Scientist: Which surface does the nanobody cover on this target, a bacterial type II toxin-antitoxin system toxin of the RelE/ParE family?

Target: MYELEWLPEAVEDLSRLDRPVAQRIFDKMRWLAENFEQVTPEPLRGEWRGVYKLRVGPYRVLYTVDRENRRITVHLVGHRRDVYRR

Starting nanobody: EVQLLESGGGEVQPGGSLRLSCAASGFTKSNESMSWYRQAPGKQREWVSTISISGFALYAESVKGRFTISRDNAKNTLYLQMSSLRAEDTAVYYCATRERPNRLSIGAVPYYWGQGTLVTVKP

Predicted starting complex, target first:
């Protein structure tokens, strides 16, 4: 089981979404952290190398993984059309 | 430059309560989301909670239901109300905040830290 950390910008991102949407994103990230050893993470490329994405409907959650310390860190949450331009 | 100063730590019995404060100063532009972290001796720093400018809060599973994060934007002060304290809550507690560029970096870390305040829950 991985620890889940939410960075300040990611929390601000969630705070701007409708409550039910934010809750679904949070719950899916928690599920991901609880089940990470059984999941194939979806990596990003280029300038986002080292970052993974989780899809939640039209939203993307950008996160990093520290396998040595078993920690997942959420950096950004955003709509698929906008999140990679941030 | 932003400076963070924690206070309110101390010794407490199991099941007890403490309220931590973090005074922020040196702001040049805007309020940001603020976080509490903790570090027990010999362990890695652990995220505890983060609260947005608007008061939206997230918690680590280990403290959910026992700790409450809040903020007073007029005073630039962050709070952590800790209840039902357990021995595993013993740690130095840190206030943290940061500014992030548009691009992510490997191993992103908060840029501003307080000095920490010690919370000891007696066995």
């Amino acid at each position: 089981m991985y620890e889940l950390e939410w960075l300040p910008e990611a929390v601000e991102d969630l705070s701007r979404l409708d409550r039910p949407v934010a809750q679904r994103i949070f719950d899916k990230m928690r599920w991901l952290a609880e089940n990470f050893e059984q999941v194939t993470p979806e990596p990003l490329r280029g300038e986002w190398r080292g970052v993974y994405k989780l899809r939640v409907g039209p939203y993307r959650v950008l996160y990093t993984v520290d396998r040595e310390n078993r920690r997942i860190t959420v950096h950004l949450v955003g709509h698929r059309r906008d999140v990679y331009r941030r | 430059e932003v400076q963070l100063l924690e206070s309110g730590g101390g010794e407490v019995q199991p099941g007890g309560s403490l309220r931590l404060s973090c005074a922020a100063s040196g702001f040049t532009k805007s309020n940001e989301s603020m976080s509490w972290y903790r570090q027990a001796p010999g362990k890695q720093r652990e995220w505890v909670s983060t609260i947005s400018i608007s008061g939206f809060a997230l918690y680590a599973e280990s403290v959910k239901g026992r700790f409450t994060i809040s903020r007073d934007n007029a005073k630039n002060t962050l709070y952590l109300q800790m209840s039902s304290l357990r021995a595993e809550d013993t740690a130095v507690y840190y206030c943290a905040t940061r500014e992030r560029p548009n691009r992510l970096s490997i191993g992103a870390v908060p840029y501003y830290w307080g000095q920490g305040t010690l919370v000891t829950v007696k066995p």

Colleague: Mainly the target strand carrying E5 and W6, and the helix carrying P8, E9, V11, E12 and S15. The binder's framework lies along the strand, its CDR loops meet the helix, and CDR3 also reaches target W48, V51 and H75. Numbering is sequential along each chain, not by an antibody scheme. All structures and binding outcomes here are computed rather than measured.

Scientist: What do S52N, N102M and R103E do to binding?

Colleague: A large predicted decline. Binder S52 rests against target E12, while binder N102 has no steady contact and R103 only grazes target E47. The variant has no reliable pose, so the loss can't be traced to one edit. The start remains our baseline, the best design so far.

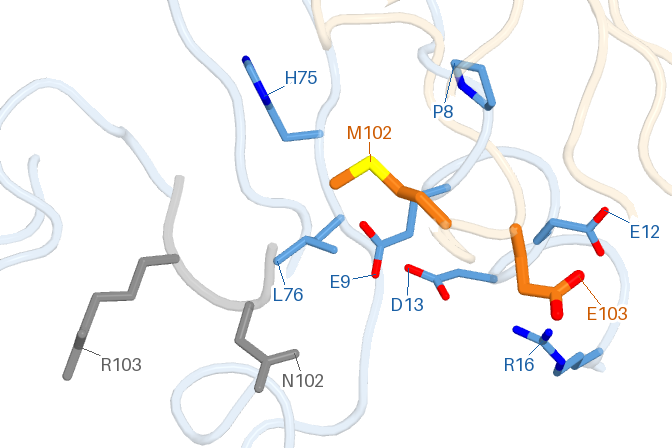
R103E and N102M overlaid on the earlier pose near target E9, D13 and H75, with old side chains gray, new ones orange and target residues blue. Throughout, dashed lines are the polar contacts of just the one model drawn; only those that persist from model to model count as bonds in the text.

Scientist: Where does S33R with L58W stand relative to the baseline?

Colleague: Far behind in predicted binding. Binder S33 hydrogen-bonds to target E12 and the P8 backbone, and binder L58 nestles against target W6, V11 and F26. Both replacements are much bigger, so crowding is plausible, though no dependable pose shows it.

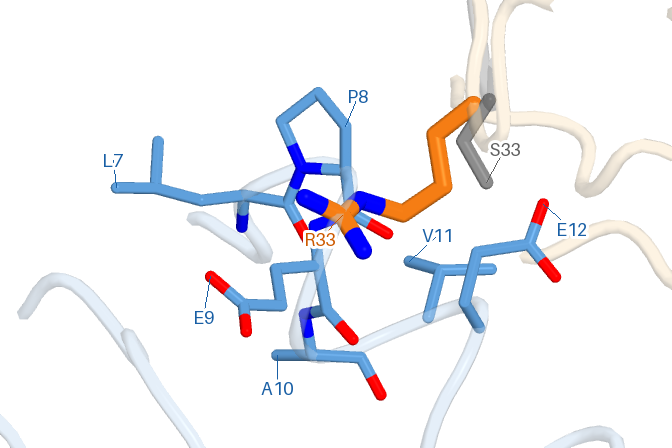
S33R overlaid on the earlier pose, beside target P8, V11 and E12.

Scientist: What are I53S and Y111D likely to do to binding?

Colleague: Likely diminish it greatly. Binder I53 leans on target E12 and bonds to it through its own backbone, while binder Y111 has no steady partner. Serine removes bulk, and aspartate swaps a ring for a negative charge. With the variant's placement uncertain, either could be responsible.

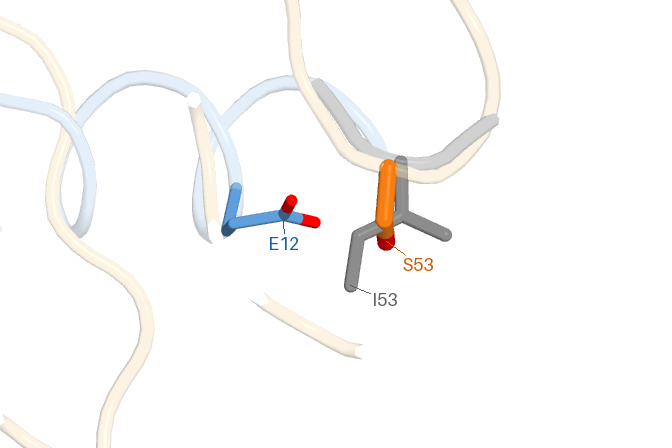
I53S beside target E12, superimposed on the earlier pose.

Scientist: Do R100S and R103N weaken or strengthen the association?

Colleague: They weaken it sharply in the prediction, leaving no clear pose. In CDR3, R100 forms a salt bridge with target E9, which serine cannot replace. That may matter more than binder R103's faint touch on target E47, but the edits aren't separated.

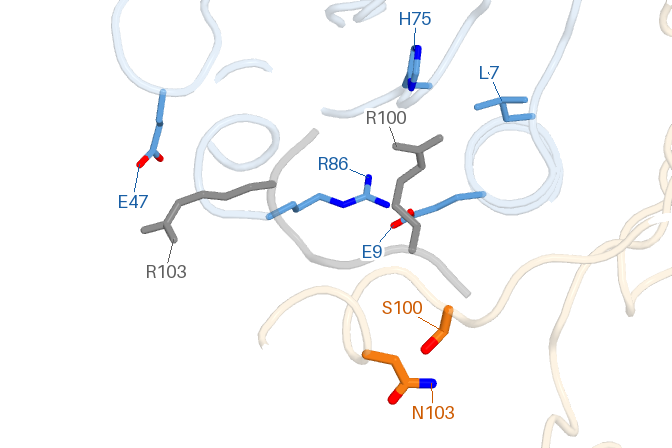
R100S and R103N on the earlier pose, near target E9, E47 and R86.

Scientist: Weaker or stronger: the binder with L58F and R103I?

Colleague: Much weaker, as modelled, with no settled placement. Binder L58 occupies the hydrophobic patch of target W6, V11 and F26, where a rigid ring may fit less well than leucine. That would agree with L58W, although the binder also loses its charged R103 near target E47.

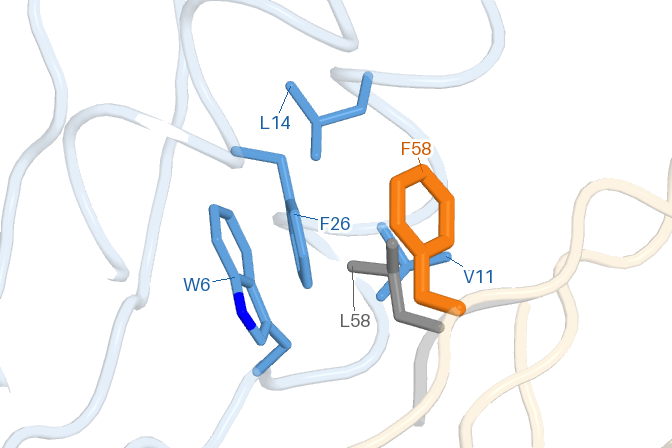
L58F among target W6, V11, L14 and F26.

Scientist: Sum up the binding consequence of F56V with L104V.

Colleague: A steep computed decline. Binder F56 covers V11, L14 and S15 on the target helix, and binder L104 lies against target W48, V51, H75 and L76. Valine is still hydrophobic but may be too short to reach; there is no trustworthy pose to check.

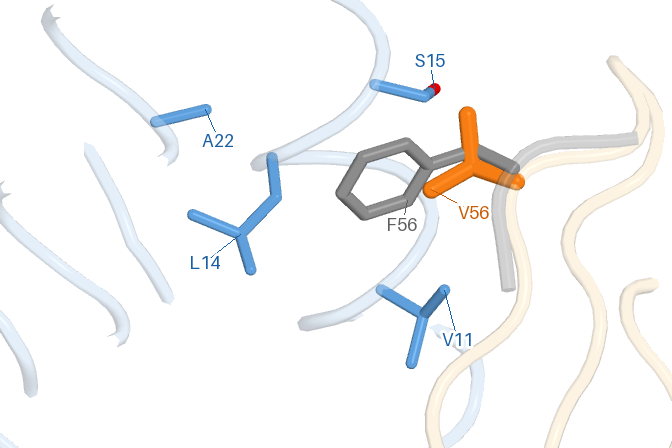
F56V beside target V11, L14, S15 and A22.

Scientist: How does S33D with F56Y compare with the baseline?

Colleague: It falls behind in the prediction, and docks differently. Binder residue 33 leaves target P8 and E12 and merely brushes R86. Binder Y56 leaves the helix for target Y59 and H79, hydrogen-bonding to Y59. Repulsion between the new aspartate and target E12 may disfavor the original arrangement.

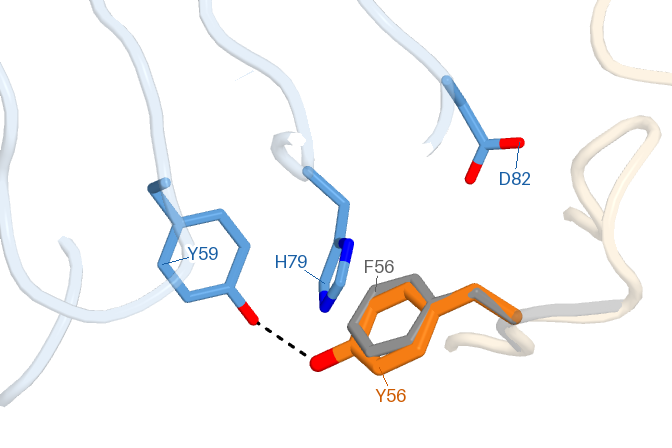
F56Y near target Y59, H79 and D82, with the old binder laid onto the new pose.

Scientist: What should I expect from S33A, P101R and S105P?

Colleague: Likely much stronger binding, and all three enter the baseline. Binder A33 gives up serine's hydroxyl but stays against target P8 and E12, bonding to E12 through its backbone. Binder positions 101 and 105 lose faint contacts with target E9 and H75. Alanine may suit a tight space and proline may stiffen CDR3, but the contacts don't explain so large a gain.

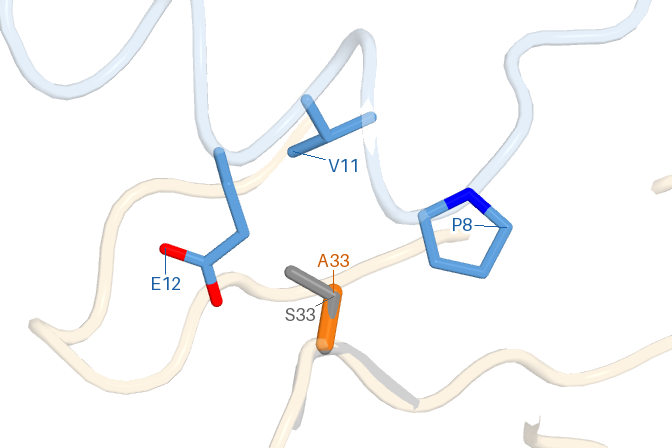
S33A beside target P8, V11 and E12.

Scientist: Do T50L and L104W loosen or tighten the association?

Colleague: They are predicted to loosen it greatly. Binder L50 still touches target V11 but lacks threonine's hydroxyl, which bonds to the target's W6 backbone. Binder residue 104, now only brushing target W48 in the baseline, finds no steady partner as tryptophan. The pose shifts, and binder A33 and Y37 lose their bonds to target E12 and E5.

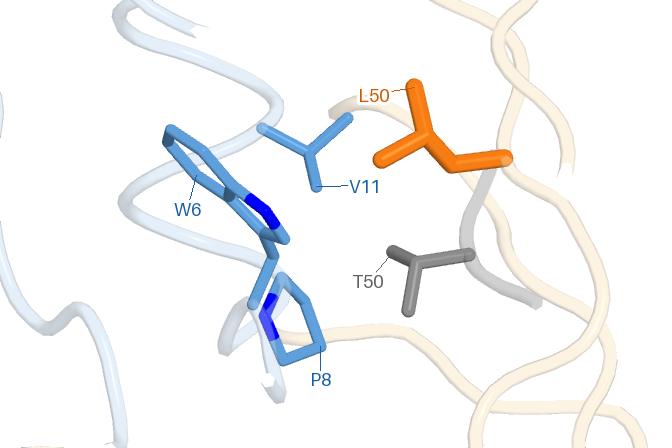
T50L next to target W6, P8 and V11.

Scientist: Weaker or stronger with S35N and R98S?

Colleague: Far weaker, by prediction. In this baseline, binder R98 sits on target P8 and forms a salt bridge with E9. Serine keeps only the P8 contact. Binder residue 35 just skims the target before and after, so the lost charge pair is a reasonable suspect.

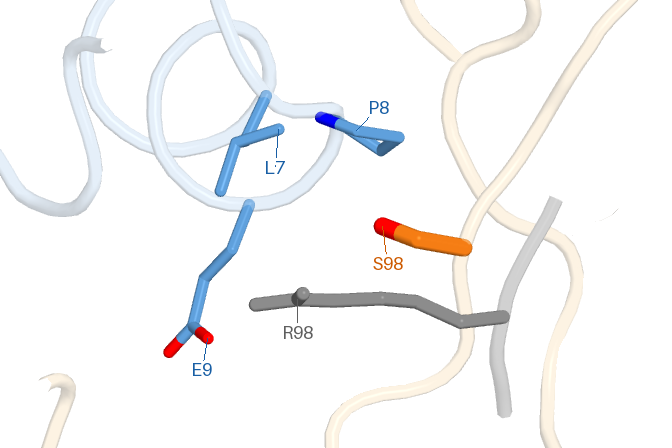
R98S near target L7, P8 and E9.

Scientist: Briefly, what follows from F56W with Y111K?

Colleague: A large drop in expected binding. Binder W56 reaches target A22 but gives up phenylalanine's contact with V11. Binder Y111, which now rests on target L7 and P8, loses both as lysine. Each edit forfeits hydrophobic contact, so both may contribute.

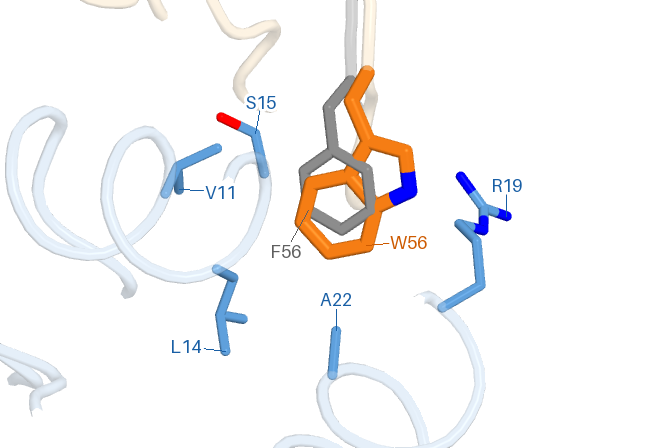
F56W with target V11, L14, S15, R19 and A22.

Scientist: Where do T50V, S52N and R103D leave the binder?

Colleague: Far behind the baseline, as computed. Valine has threonine's shape and keeps target V11, but loses the bond to the target's W6 backbone, as leucine does. Binder N52 gains hydrogen bonds to target E12 and S15, yet binder A33 and I53 lose theirs to E12. Binder residue 103 stops grazing target R86. New hydrogen bonds apparently needn't repay lost ones.

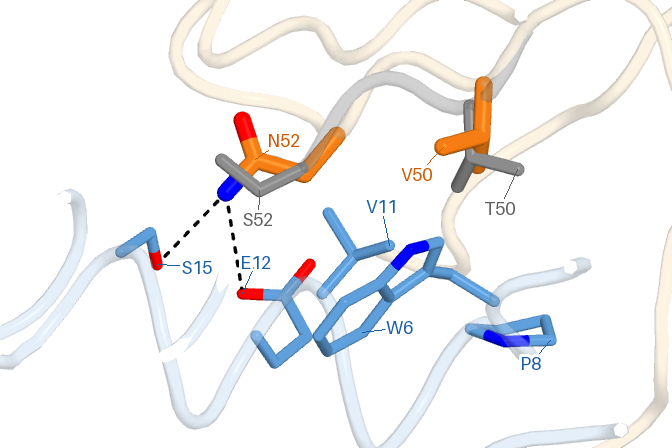
S52N and T50V near target W6, V11, E12 and S15.

Scientist: What are A33V and I53Y likely to do?

Colleague: Likely reduce binding severely, with no convincing pose. Binder A33 and I53 both press against target E12 and bond to it through their backbones. Larger side chains could hold those backbones too far away.

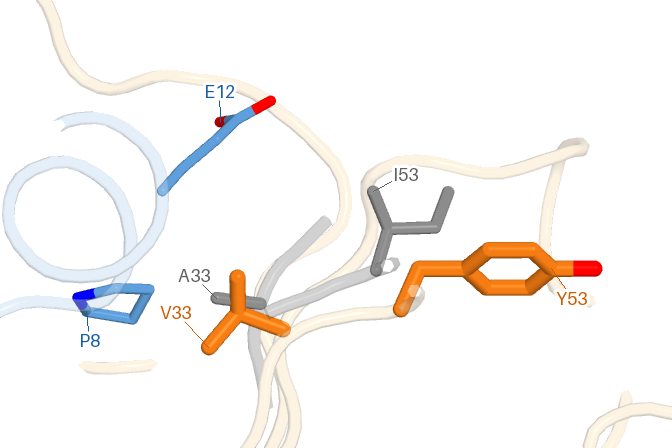
A33V and I53Y beside target P8 and E12.

Scientist: Does I53N with F56E weaken or strengthen binding?

Colleague: It weakens predicted binding greatly, and the docking becomes uncertain. Binder F56 spreads over target V11, L14, S15 and R19. Glutamate probably covers that partly hydrophobic surface poorly, despite the nearby arginine. Asparagine also changes the binder side chain lying against target E12.

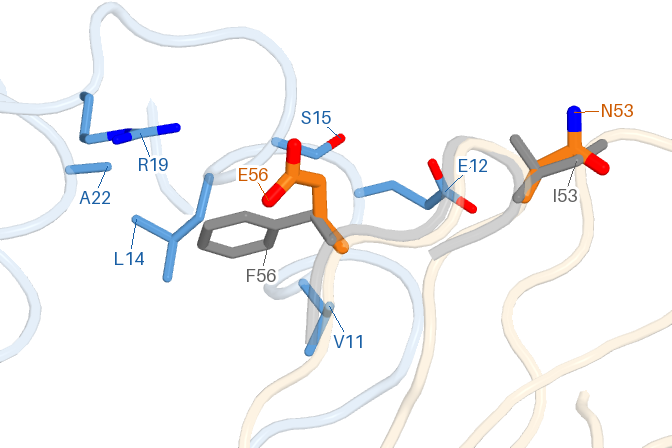
F56E and I53N near target V11, E12, L14 and R19.

Scientist: Weaker or stronger: A33V with G107S?

Colleague: Much weaker in the model, which can't place it reliably. Valine again appears in a losing round, suggesting little room beside target P8 and E12. Still, binder G107, which just brushes target H75, may provide flexibility that CDR3 needs.

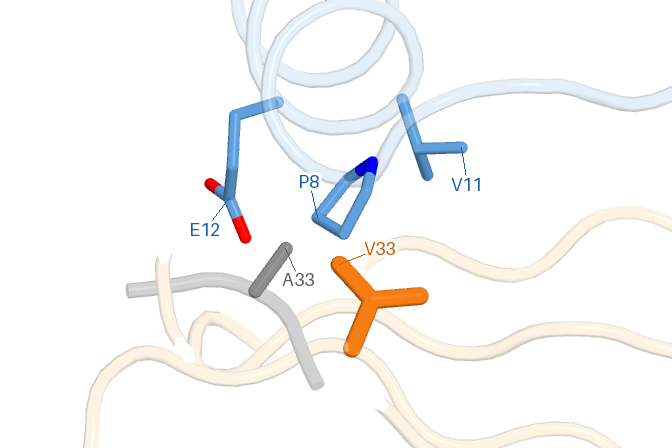
A33V next to target P8, V11 and E12.

Scientist: Give me a short verdict on A33E with I106F.

Colleague: A major predicted decline, without a credible pose. Glutamate brings bulk and a like charge toward target E12. Binder I106 lies against target V51, where a ring might not fit. Either could be disruptive.

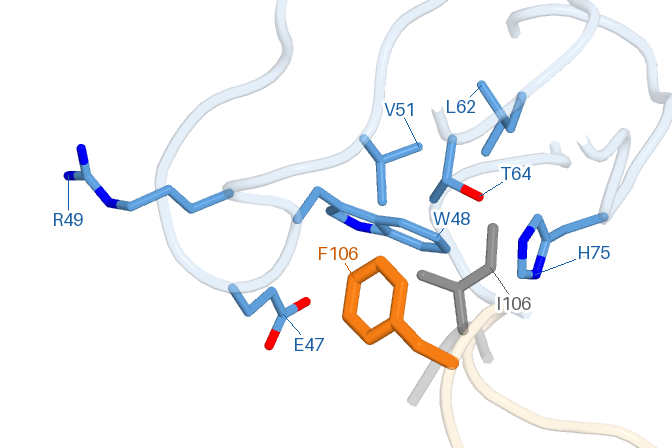
I106F among target W48, V51 and H75.

Scientist: Where does K29F with I53S stand?

Colleague: Ahead in predicted binding, so both edits join the baseline. Binder S53 keeps the backbone bond to target E12 and replaces isoleucine's packing with a side-chain hydrogen bond, a natural match for a carboxylate. Binder residue 29 has no steady contact either way, though it could shape CDR1. The earlier loss with I53S may therefore reflect Y111D or the different baseline.

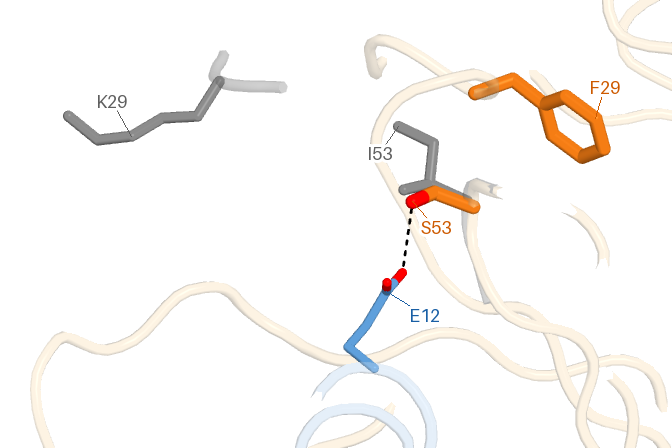
I53S and K29F, with target E12.

Scientist: What's the likely effect of E32R with Y111F?

Colleague: Likely enhanced binding, and both are carried forward. Binder E32 grazes target E12, while arginine makes no steady contact, so removing an acid near an acid may help. Binder F111 keeps target L7 but not P8. Elsewhere, binder W47 gains a bond to the target's W6 backbone, and binder S52 and R101 gain contact with target V11 and W48, respectively. Neither edit can be credited alone.

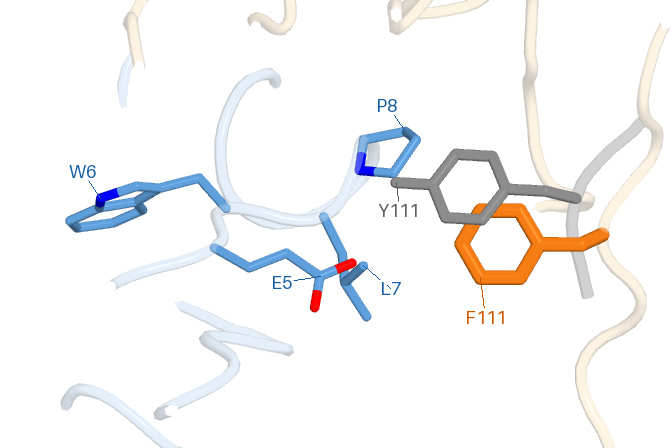
Y111F beside target E5, W6, L7 and P8.

Scientist: Do S52P and S53E weaken or strengthen the association?

Colleague: They weaken it, as predicted. Binder P52 keeps target V11 and E12 and adds S15, but binder E53 trades serine's side-chain bond for a negative charge beside target E12. Binder W47 and T50 also lose their bonds to the target's W6 backbone. Those costs seem to outweigh gains such as binder S54's backbone bond to target S15.

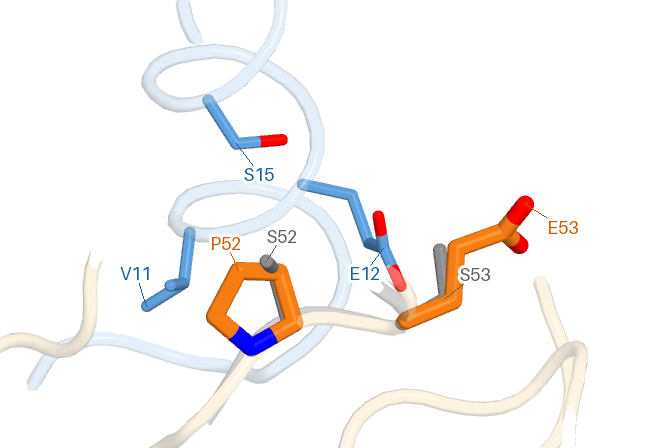
S52P and S53E near target V11, E12 and S15.

Scientist: Which design ranks highest overall?

Colleague: The one carrying K29F, E32R, S33A, I53S, P101R, S105P and Y111F. Its predicted binding is far better than the start's, and its interface is confidently modelled.

Its sequence: EVQLLESGGGEVQPGGSLRLSCAASGFTFSNRAMSWYRQAPGKQREWVSTISSSGFALYAESVKGRFTISRDNAKNTLYLQMSSLRAEDTAVYYCATRERRNRLPIGAVPFYWGQGTLVTVKP

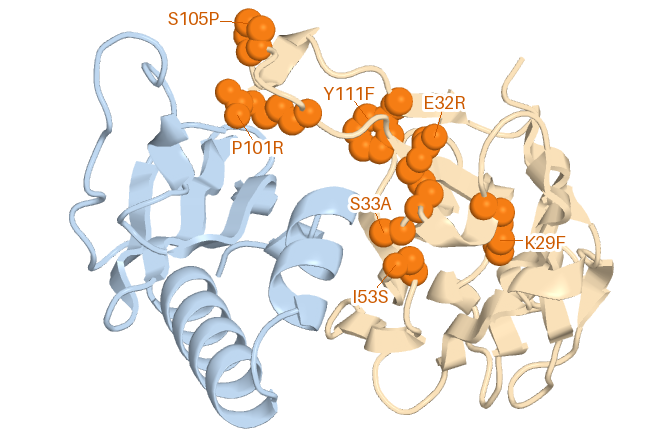
The whole final complex, with the target pale blue, the binder pale orange and side chains that differ from the start as orange spheres.

Scientist: So what does this target want from a binder?

Colleague: Around target E12, the predictions favor small binder residues: alanine at 33 and serines at 52 and 53. Along the strand, they favor hydrogen bonds from binder Y37 to target E5, and from binder W47 and T50 to the target's W6 backbone.

They also favor well-fitted hydrophobic side chains: binder F56 on target V11 and L14, L58 on target W6 and F26, I106 on target W48 and V51, and an aromatic ring at 111 on target L7. Binder E61 pairs with target R30, and the CDR3 arginines at 98 and 101 sit by target P8 and E9.

Since the edits come in groups, the warnings are inferences. In the binder, the predictions argue against acids at 33, 53 or 56, bulk at 33, rings at 58, replacing F56, cutting R98 or R100 down to serine, and removing the hydroxyl at 50.